Scientist: The target is the ribonuclease VapC from Cytophagales: MQYFDTDVLIHYLINQEPAKHQQAQELYRRAASSQTFFISLLSLQELTYALAKLPLKDIAAMDIAATVKNWHSPDLVNFNVEMFARALHLAQQIGFKNINDCLHVALAEAHHCTELVTYNRKDFARLQPFTSLKINIL

The starting minibinder is: SRRLMMLILGLPALVMREEAKQEAKAEGSPGPLNKKQMRRLKKAVRAQVQKDGANDAEVEQVLAIL

Backbone model:
Amino acid sequence: MQYFDTDVLIHYLINQEPAKHQQAQELYRRAASSQTFFISLLSLQELTYALAKLPLKDIAAMDIAATVKNWHSPDLVNFNVEMFARALHLAQQIGFKNINDCLHVALAEAHHCTELVTYNRKDFARLQPFTSLKINIL
Amino acid sequence: SRRLMMLILGLPALVMREEAKQEAKAEGSPGPLNKKQMRRLKKAVRAQVQKDGANDAEVEQVLAIL
Repeated sequence: MQYFDTDVLIHYLINQEPAKHQQAQELYRRAASSQTFFISLLSLQELTYALAKLPLKDIAAMDIAATVKNWHSPDLVNFNVEMFARALHLAQQIGFKNINDCLHVALAEAHHCTELVTYNRKDFARLQPFTSLKINIL
Repeated sequence: SRRLMMLILGLPALVMREEAKQEAKAEGSPGPLNKKQMRRLKKAVRAQVQKDGANDAEVEQVLAIL
């Protein structure tokens, strides 16, 4: 089970960098066909914020909300107090400015993911010593 | 889950619709896509979601959100 970080989802949806866009499409195609991927509400929250800053204008809240409502999954979950406490423990090690990255790790751990996939080497490489997840930096 | 996969197939289709709206606005046709533009969009979305592993029923479900 792979946990895809928000920046992988953004590169999947938006062709900002053609090589990363193609790579993210292939990753999601393989994971979708085998149903071996996990995405959290935290990633959808971050996607909504990121899309609002792009020239694609008002795709964000109404279209994403309608899509989530129509195709929501029981596996599309938010964090709870225990996951937040775990994220705070991780943030004590790498810095509280990285709380959202720590939340992604806590979510992946709690849902028994084996791997977290990201383009963000700077922040996620520092988390590797504190988790049993394989941090797969693309 | 199959519902999570449908979410992942639907989000790119919505992005493609917004890109088509922006292209239409640049050509002097702001607002909702006309029938010709919508047909072009649905063809592109069909090709994309088929490449991403959607079966025929799933393709139609994605097209229905447009």

Colleague: All structures and outcomes here are computed predictions, not measurements.

Scientist: The first step is L4S/E18Q/K21R. Binder L4 touches target F37, E18 touches target I59, and K21 has no steady partner. How is predicted binding affected?

Colleague: Hardly at all, so the starting design remains the current lead. S4 still meets F37, Q18 adds target L56, and R21 stays unengaged.

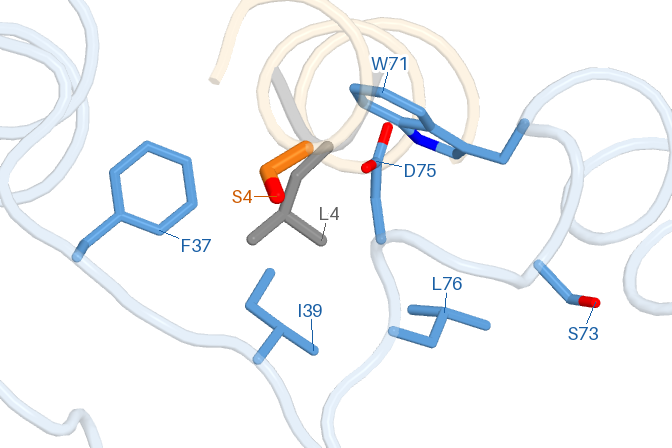
L4S near target F37 and I39, with the old side chain gray, the new one orange and target residues blue. Dashes in these pictures mark polar contacts in a single prediction; only those that persist from model to model count as bonds in the text.

Scientist: Take I8L/R39K/K51A. Binder I8 nestles among target Y12, Y28, F37 and I39, R39 is free, and K51 lies near target R29. Do these leave binding intact?

Colleague: Yes, essentially untouched in the prediction. L8 keeps the same hydrophobic neighbours, and A51 removes a like-charge pairing without evident benefit.

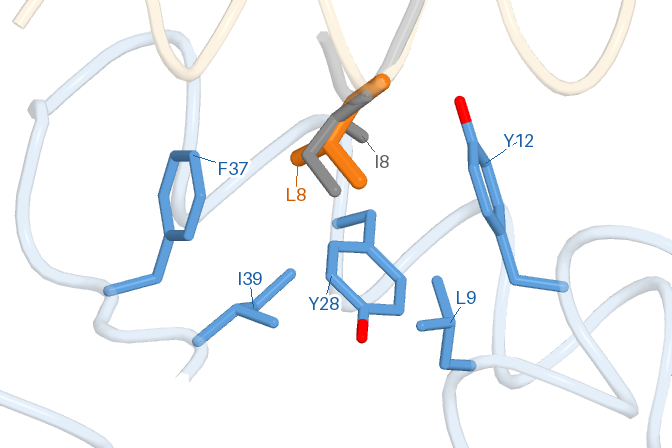
I8L among target Y12, Y28, F37 and I39.

Scientist: In R2N/Q22E/D52F, binder R2 grazes target Q35, Q22 hydrogen-bonds to target P55's backbone, and D52 salt-bridges target R29. Harmful or helpful?

Colleague: Neither, as modelled. Those polar links go, but F52 lies against target Y12, Y28 and R29, perhaps compensating.

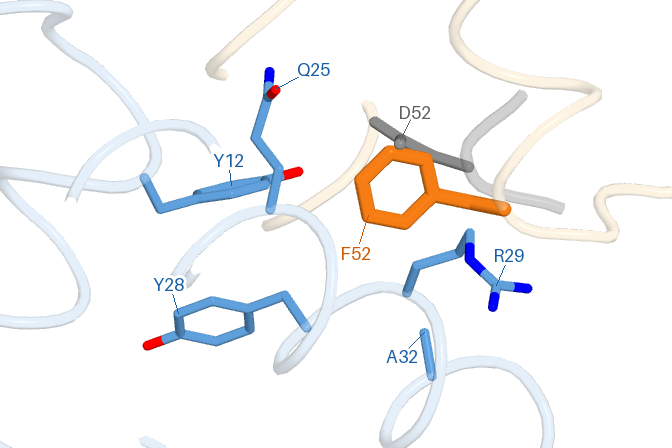
D52F beside target Y12, Y28 and R29.

Scientist: L4Y/Q22N/K51E changes the binder residues by target F37, P55 and R29, respectively. What happens to computed affinity?

Colleague: It stays about level. Y4 hydrogen-bonds to the backbone of target I39 and D75, and E51 salt-bridges R29, while N22 loses its hydrogen bond. The added contacts bring no net gain.

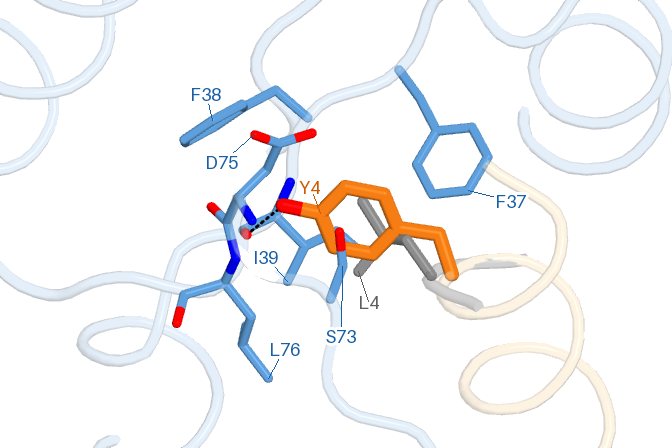
L4Y near target F37, I39 and D75.

Scientist: Does binding survive I8F/L9M/D52F? Binder I8 occupies the patch around target Y28, L9 brushes target Y12, and D52 pairs with target R29.

Colleague: Yes, with little predicted change. F8 also reaches target L9, M9 still brushes Y12, and F52 trades the salt bridge for nonpolar contact. The patch seems to accept various hydrophobic shapes.

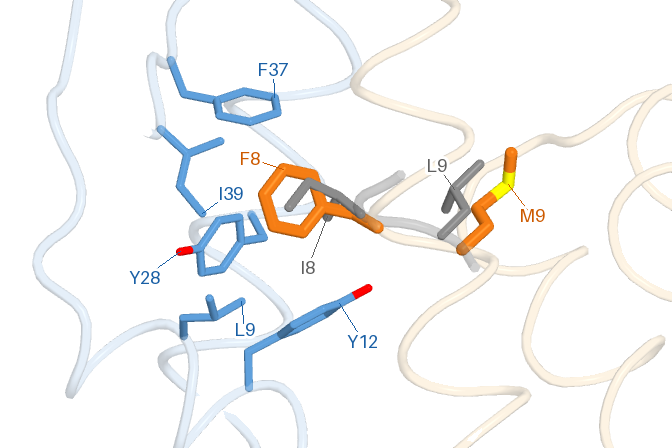
I8F/L9M near target L9, Y12 and Y28.

Scientist: Is I8L/P12K/R39K harmful or helpful? Binder I8 sits in that patch, P12 rests on target Y12 and L13, and R39 has no partner.

Colleague: Very helpful, by prediction, and this becomes the current lead. L8 stays against target Y12, Y28 and F37, while K12 hydrogen-bonds to L13's backbone. Replacing proline may also steady the binder's first helix. The other two mutations appeared in a neutral step, which points to P12K without isolating it.

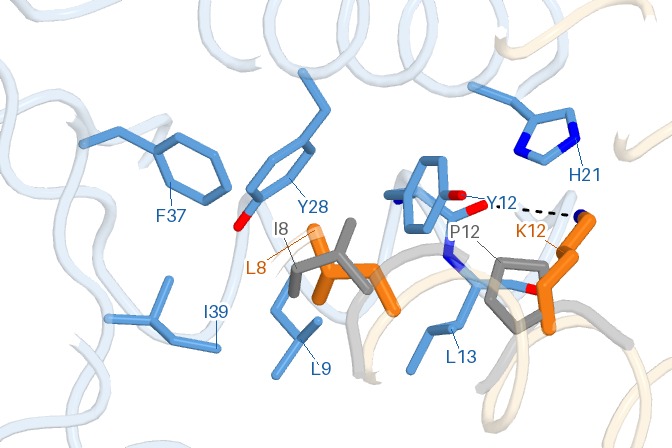
I8L/P12K near target Y12, L13 and Y28.

Scientist: On this lead, consider L4R/M6T/E18S. Binder L4 now meets target F37, I39, D75 and L76, M6 meets target W71, and E18 meets target L56, D58 and I59. How does predicted binding respond?

Colleague: It goes down. R4 keeps F37 and D75 but loses I39 and L76, T6 keeps W71, and S18 retains only I59. Reduced hydrophobic coverage could be responsible.

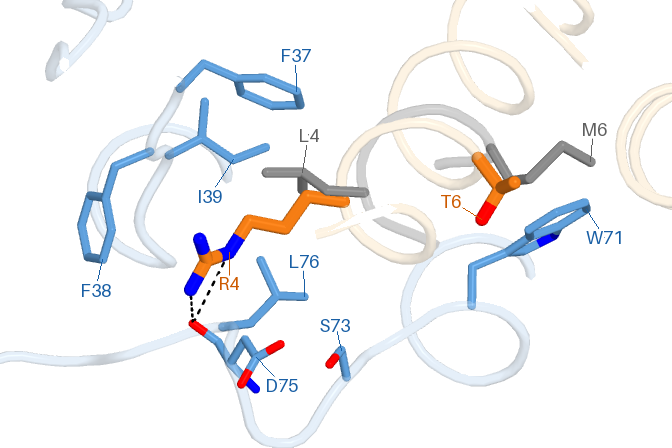
L4R/M6T near target F37, W71 and D75.

Scientist: With L8I/E18Q/Q48K, binder L8 starts against target Y12, Y28 and F37, E18 beside target D58, and Q48 just reaching target Q25. Does binding hold?

Colleague: Yes, the prediction scarcely moves. I8 swaps F37 for target L9 and I39, and Q18 keeps its neighbours. K48 hydrogen-bonds to Q25 but approaches positive target R29, possibly cancelling the gain.

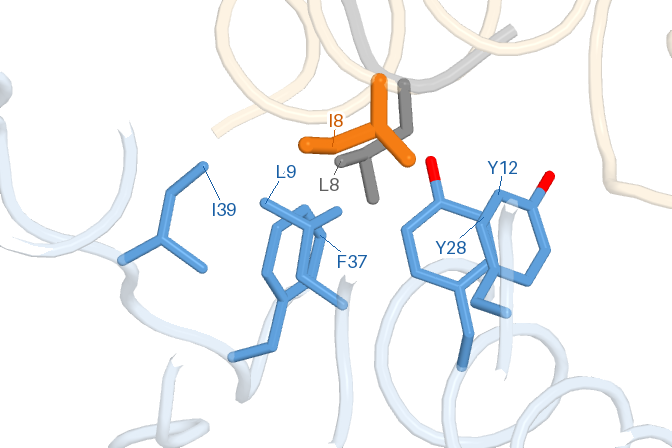
L8I among target L9, Y12, Y28 and I39.

Scientist: Does L4I/M6K/L9M hurt or help? Binder L4 covers target F37 and I39, M6 leans on target W71, and L9 grazes target Y12.

Colleague: It hurts predicted binding badly. Each replacement keeps its partners, so the contacts explain little, though binder R3 loses its hold on target N70 and W71. Lysine may suit that tryptophan less than methionine does.

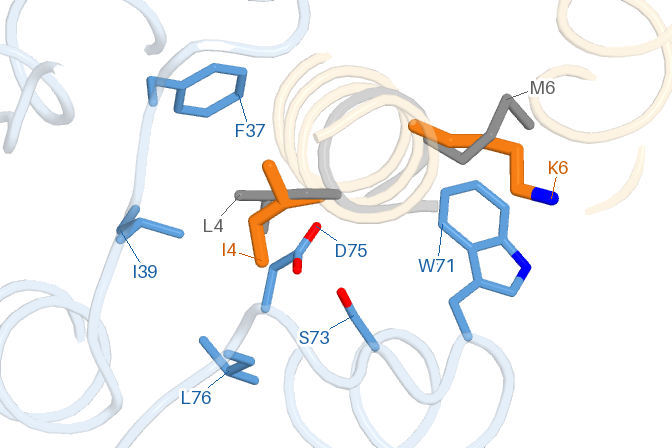
L4I/M6K near target F37, I39 and W71.

Scientist: Binder Q50 makes no lasting target contact. How does Q50E affect modelled affinity?

Colleague: It is essentially unaffected. E50 is equally uninvolved, which probably makes its charge unimportant.

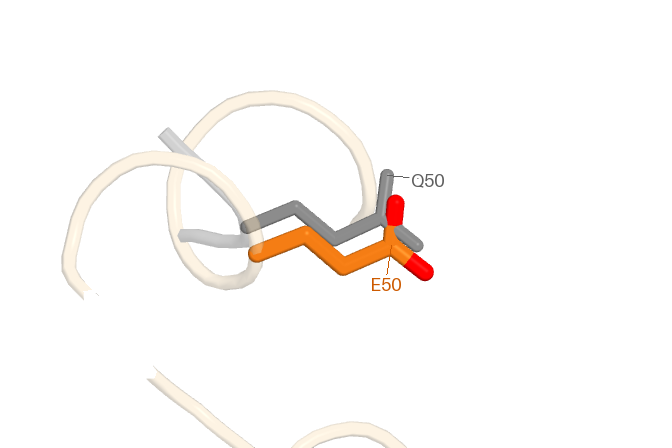
Q50E, with no target residue close enough to draw.

Scientist: Does R3Q/G10D/L11Y leave binding intact? Binder R3 hydrogen-bonds to the backbone of target N70 and H72, G10 skims target T67 and W71, and L11 contacts target L13 and T67.

Colleague: No, it impairs predicted binding. Q3 trades those bonds for one to target S73, D10 bonds to N70, and Y11 additionally reaches target L44, L47, L51 and I64. Losing arginine's grip, or burying polar groups, may outweigh these additions.

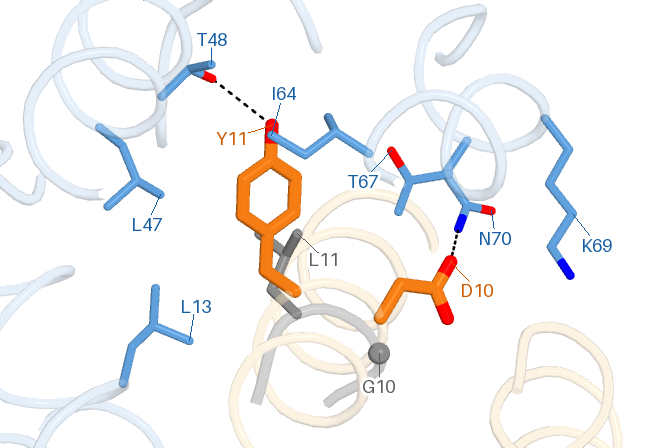
G10D/L11Y near target L13, I64, T67 and N70.

Scientist: In L4R/L8D/L9M, binder L4 and L8 share target F37, while L8 and, faintly, L9 meet target Y12. Is the complex helped or harmed?

Colleague: Severely harmed in the prediction, with no reliable binding arrangement to inspect. Aspartate in an aromatic patch is the likeliest cause, since burying charge is costly, but the other mutations may contribute.

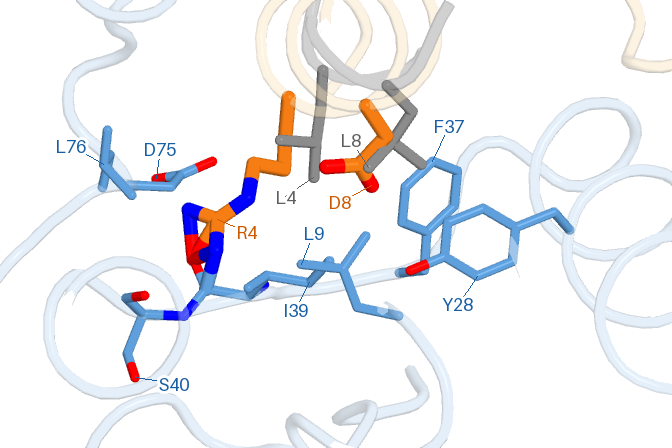
L4R/L8D near target Y28, F37 and I39.

Scientist: Next is S1R/M5L/K12W. Binder S1 hydrogen-bonds to target S73 and D75, M5 touches target A32, and K12 bonds to target L13's backbone. Where does predicted affinity go?

Colleague: Sharply down. R1 moves to target Q35, L5 keeps A32, and W12 lies against target Y12 and L13. The hydrogen bonds from positions 1 and 12 vanish, plausibly explaining the drop.

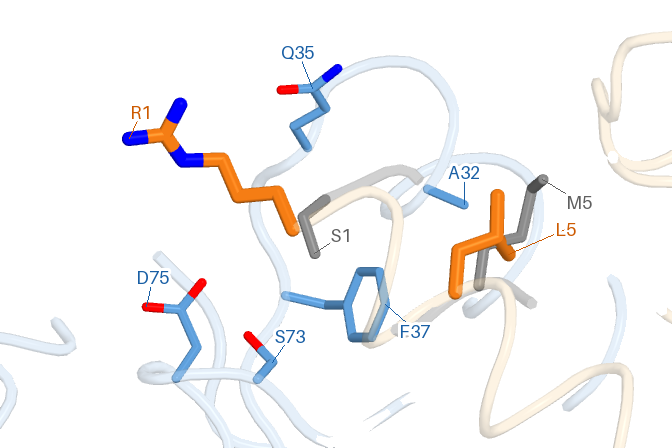
S1R/M5L near target A32, Q35 and D75.

Scientist: Binder L11, K12 and V15 all touch target L13. Does binding withstand L11V/K12F/V15G?

Colleague: No, it is predicted to be far weaker, and the binder's placement becomes uncertain. Shortening the hydrophobic side chains, removing lysine's hydrogen bond and putting flexible glycine in a helix could each matter.

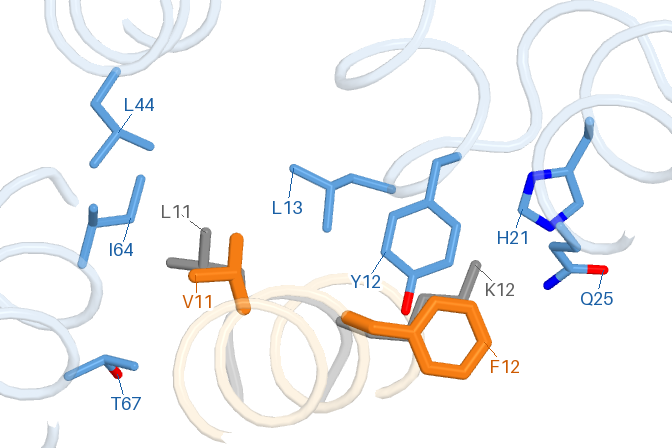
L11V/K12F near target Y12, L13 and I64.

Scientist: Is L4E/L9Q/K51R harmful or helpful? Binder L4 lies by target F37 and D75, L9 brushes target Y12, and K51 bonds to target R29's backbone.

Colleague: Very harmful, as computed. Q9 gains hydrogen bonds to target Y12 and Y28, but E4 loses D75, and binder S1's hydrogen bonds disappear. Repulsion may contribute, between E4 and D75 or between R51 and R29.

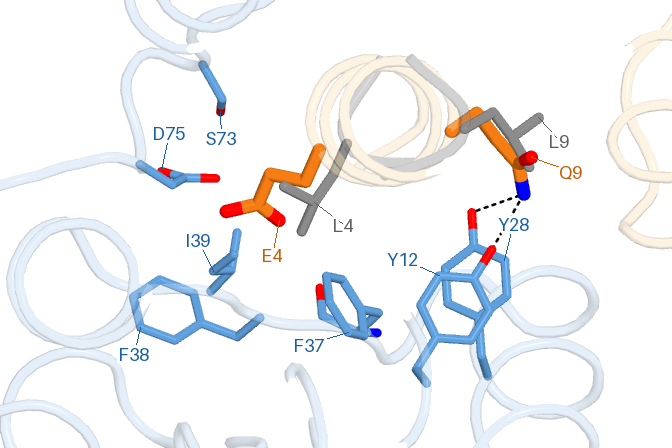
L4E/L9Q near target Y12, Y28, F37 and D75.

Scientist: What does L4S alone do to predicted binding? Binder L4 contacts target F37, I39, D75 and L76.

Colleague: It goes up, making this the current lead. S4 hydrogen-bonds to F37's backbone, while binder L7 and L8 now reach I39. Serine may let the helix settle closer. It was part of a neutral step before K12 arrived, so its benefit may depend on context.

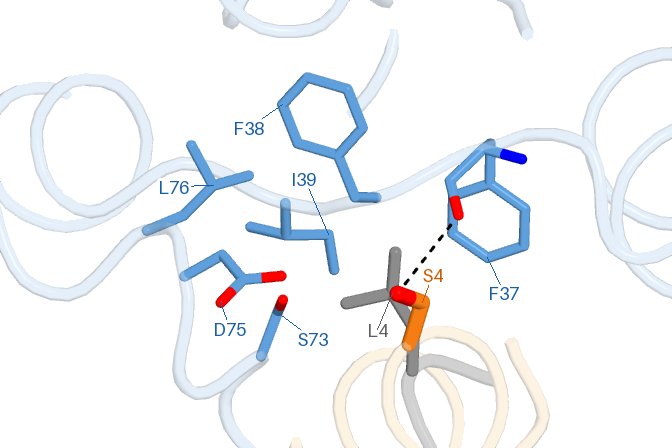
L4S near target F37, F38 and I39.

Scientist: Which design is best overall?

Colleague: The one carrying L4S/I8L/P12K/R39K, predicted to bind far better than the start: SRRSMMLLLGLKALVMREEAKQEAKAEGSPGPLNKKQMKRLKKAVRAQVQKDGANDAEVEQVLAIL

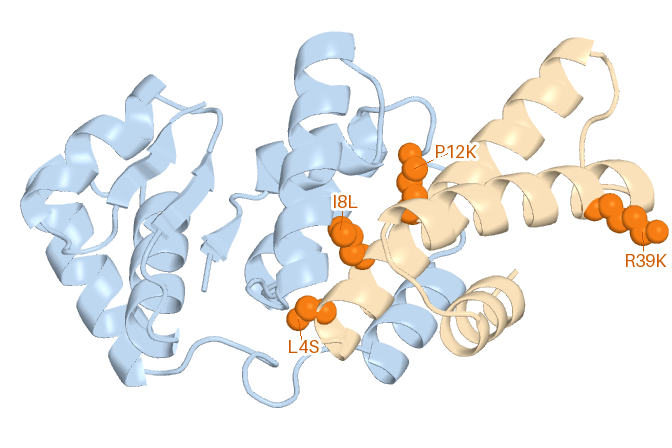
The final complex, with the target pale blue, the binder pale orange and side chains differing from the start as orange spheres.

Scientist: What does this target want from a binder?

Colleague: The predictions favor an interface carried by the binder's first helix. Hydrophobic L7 meets target I39, V68 and W71, and leucine or a similar residue at 8 fills the patch of target Y12, Y28 and F37. M6 and R3 flank target W71, V15 covers target L13, and R17 salt-bridges target D63. Backbone hydrogen bonds come from a small serine at 4, to target F37, and lysine at 12, to target L13.

They disfavor designs with charge at binder positions 4, 6 or 8, aromatics at 12, or smaller residues at 11 and 15, although those changes all came in combinations. Extra contacts alone promise no gain.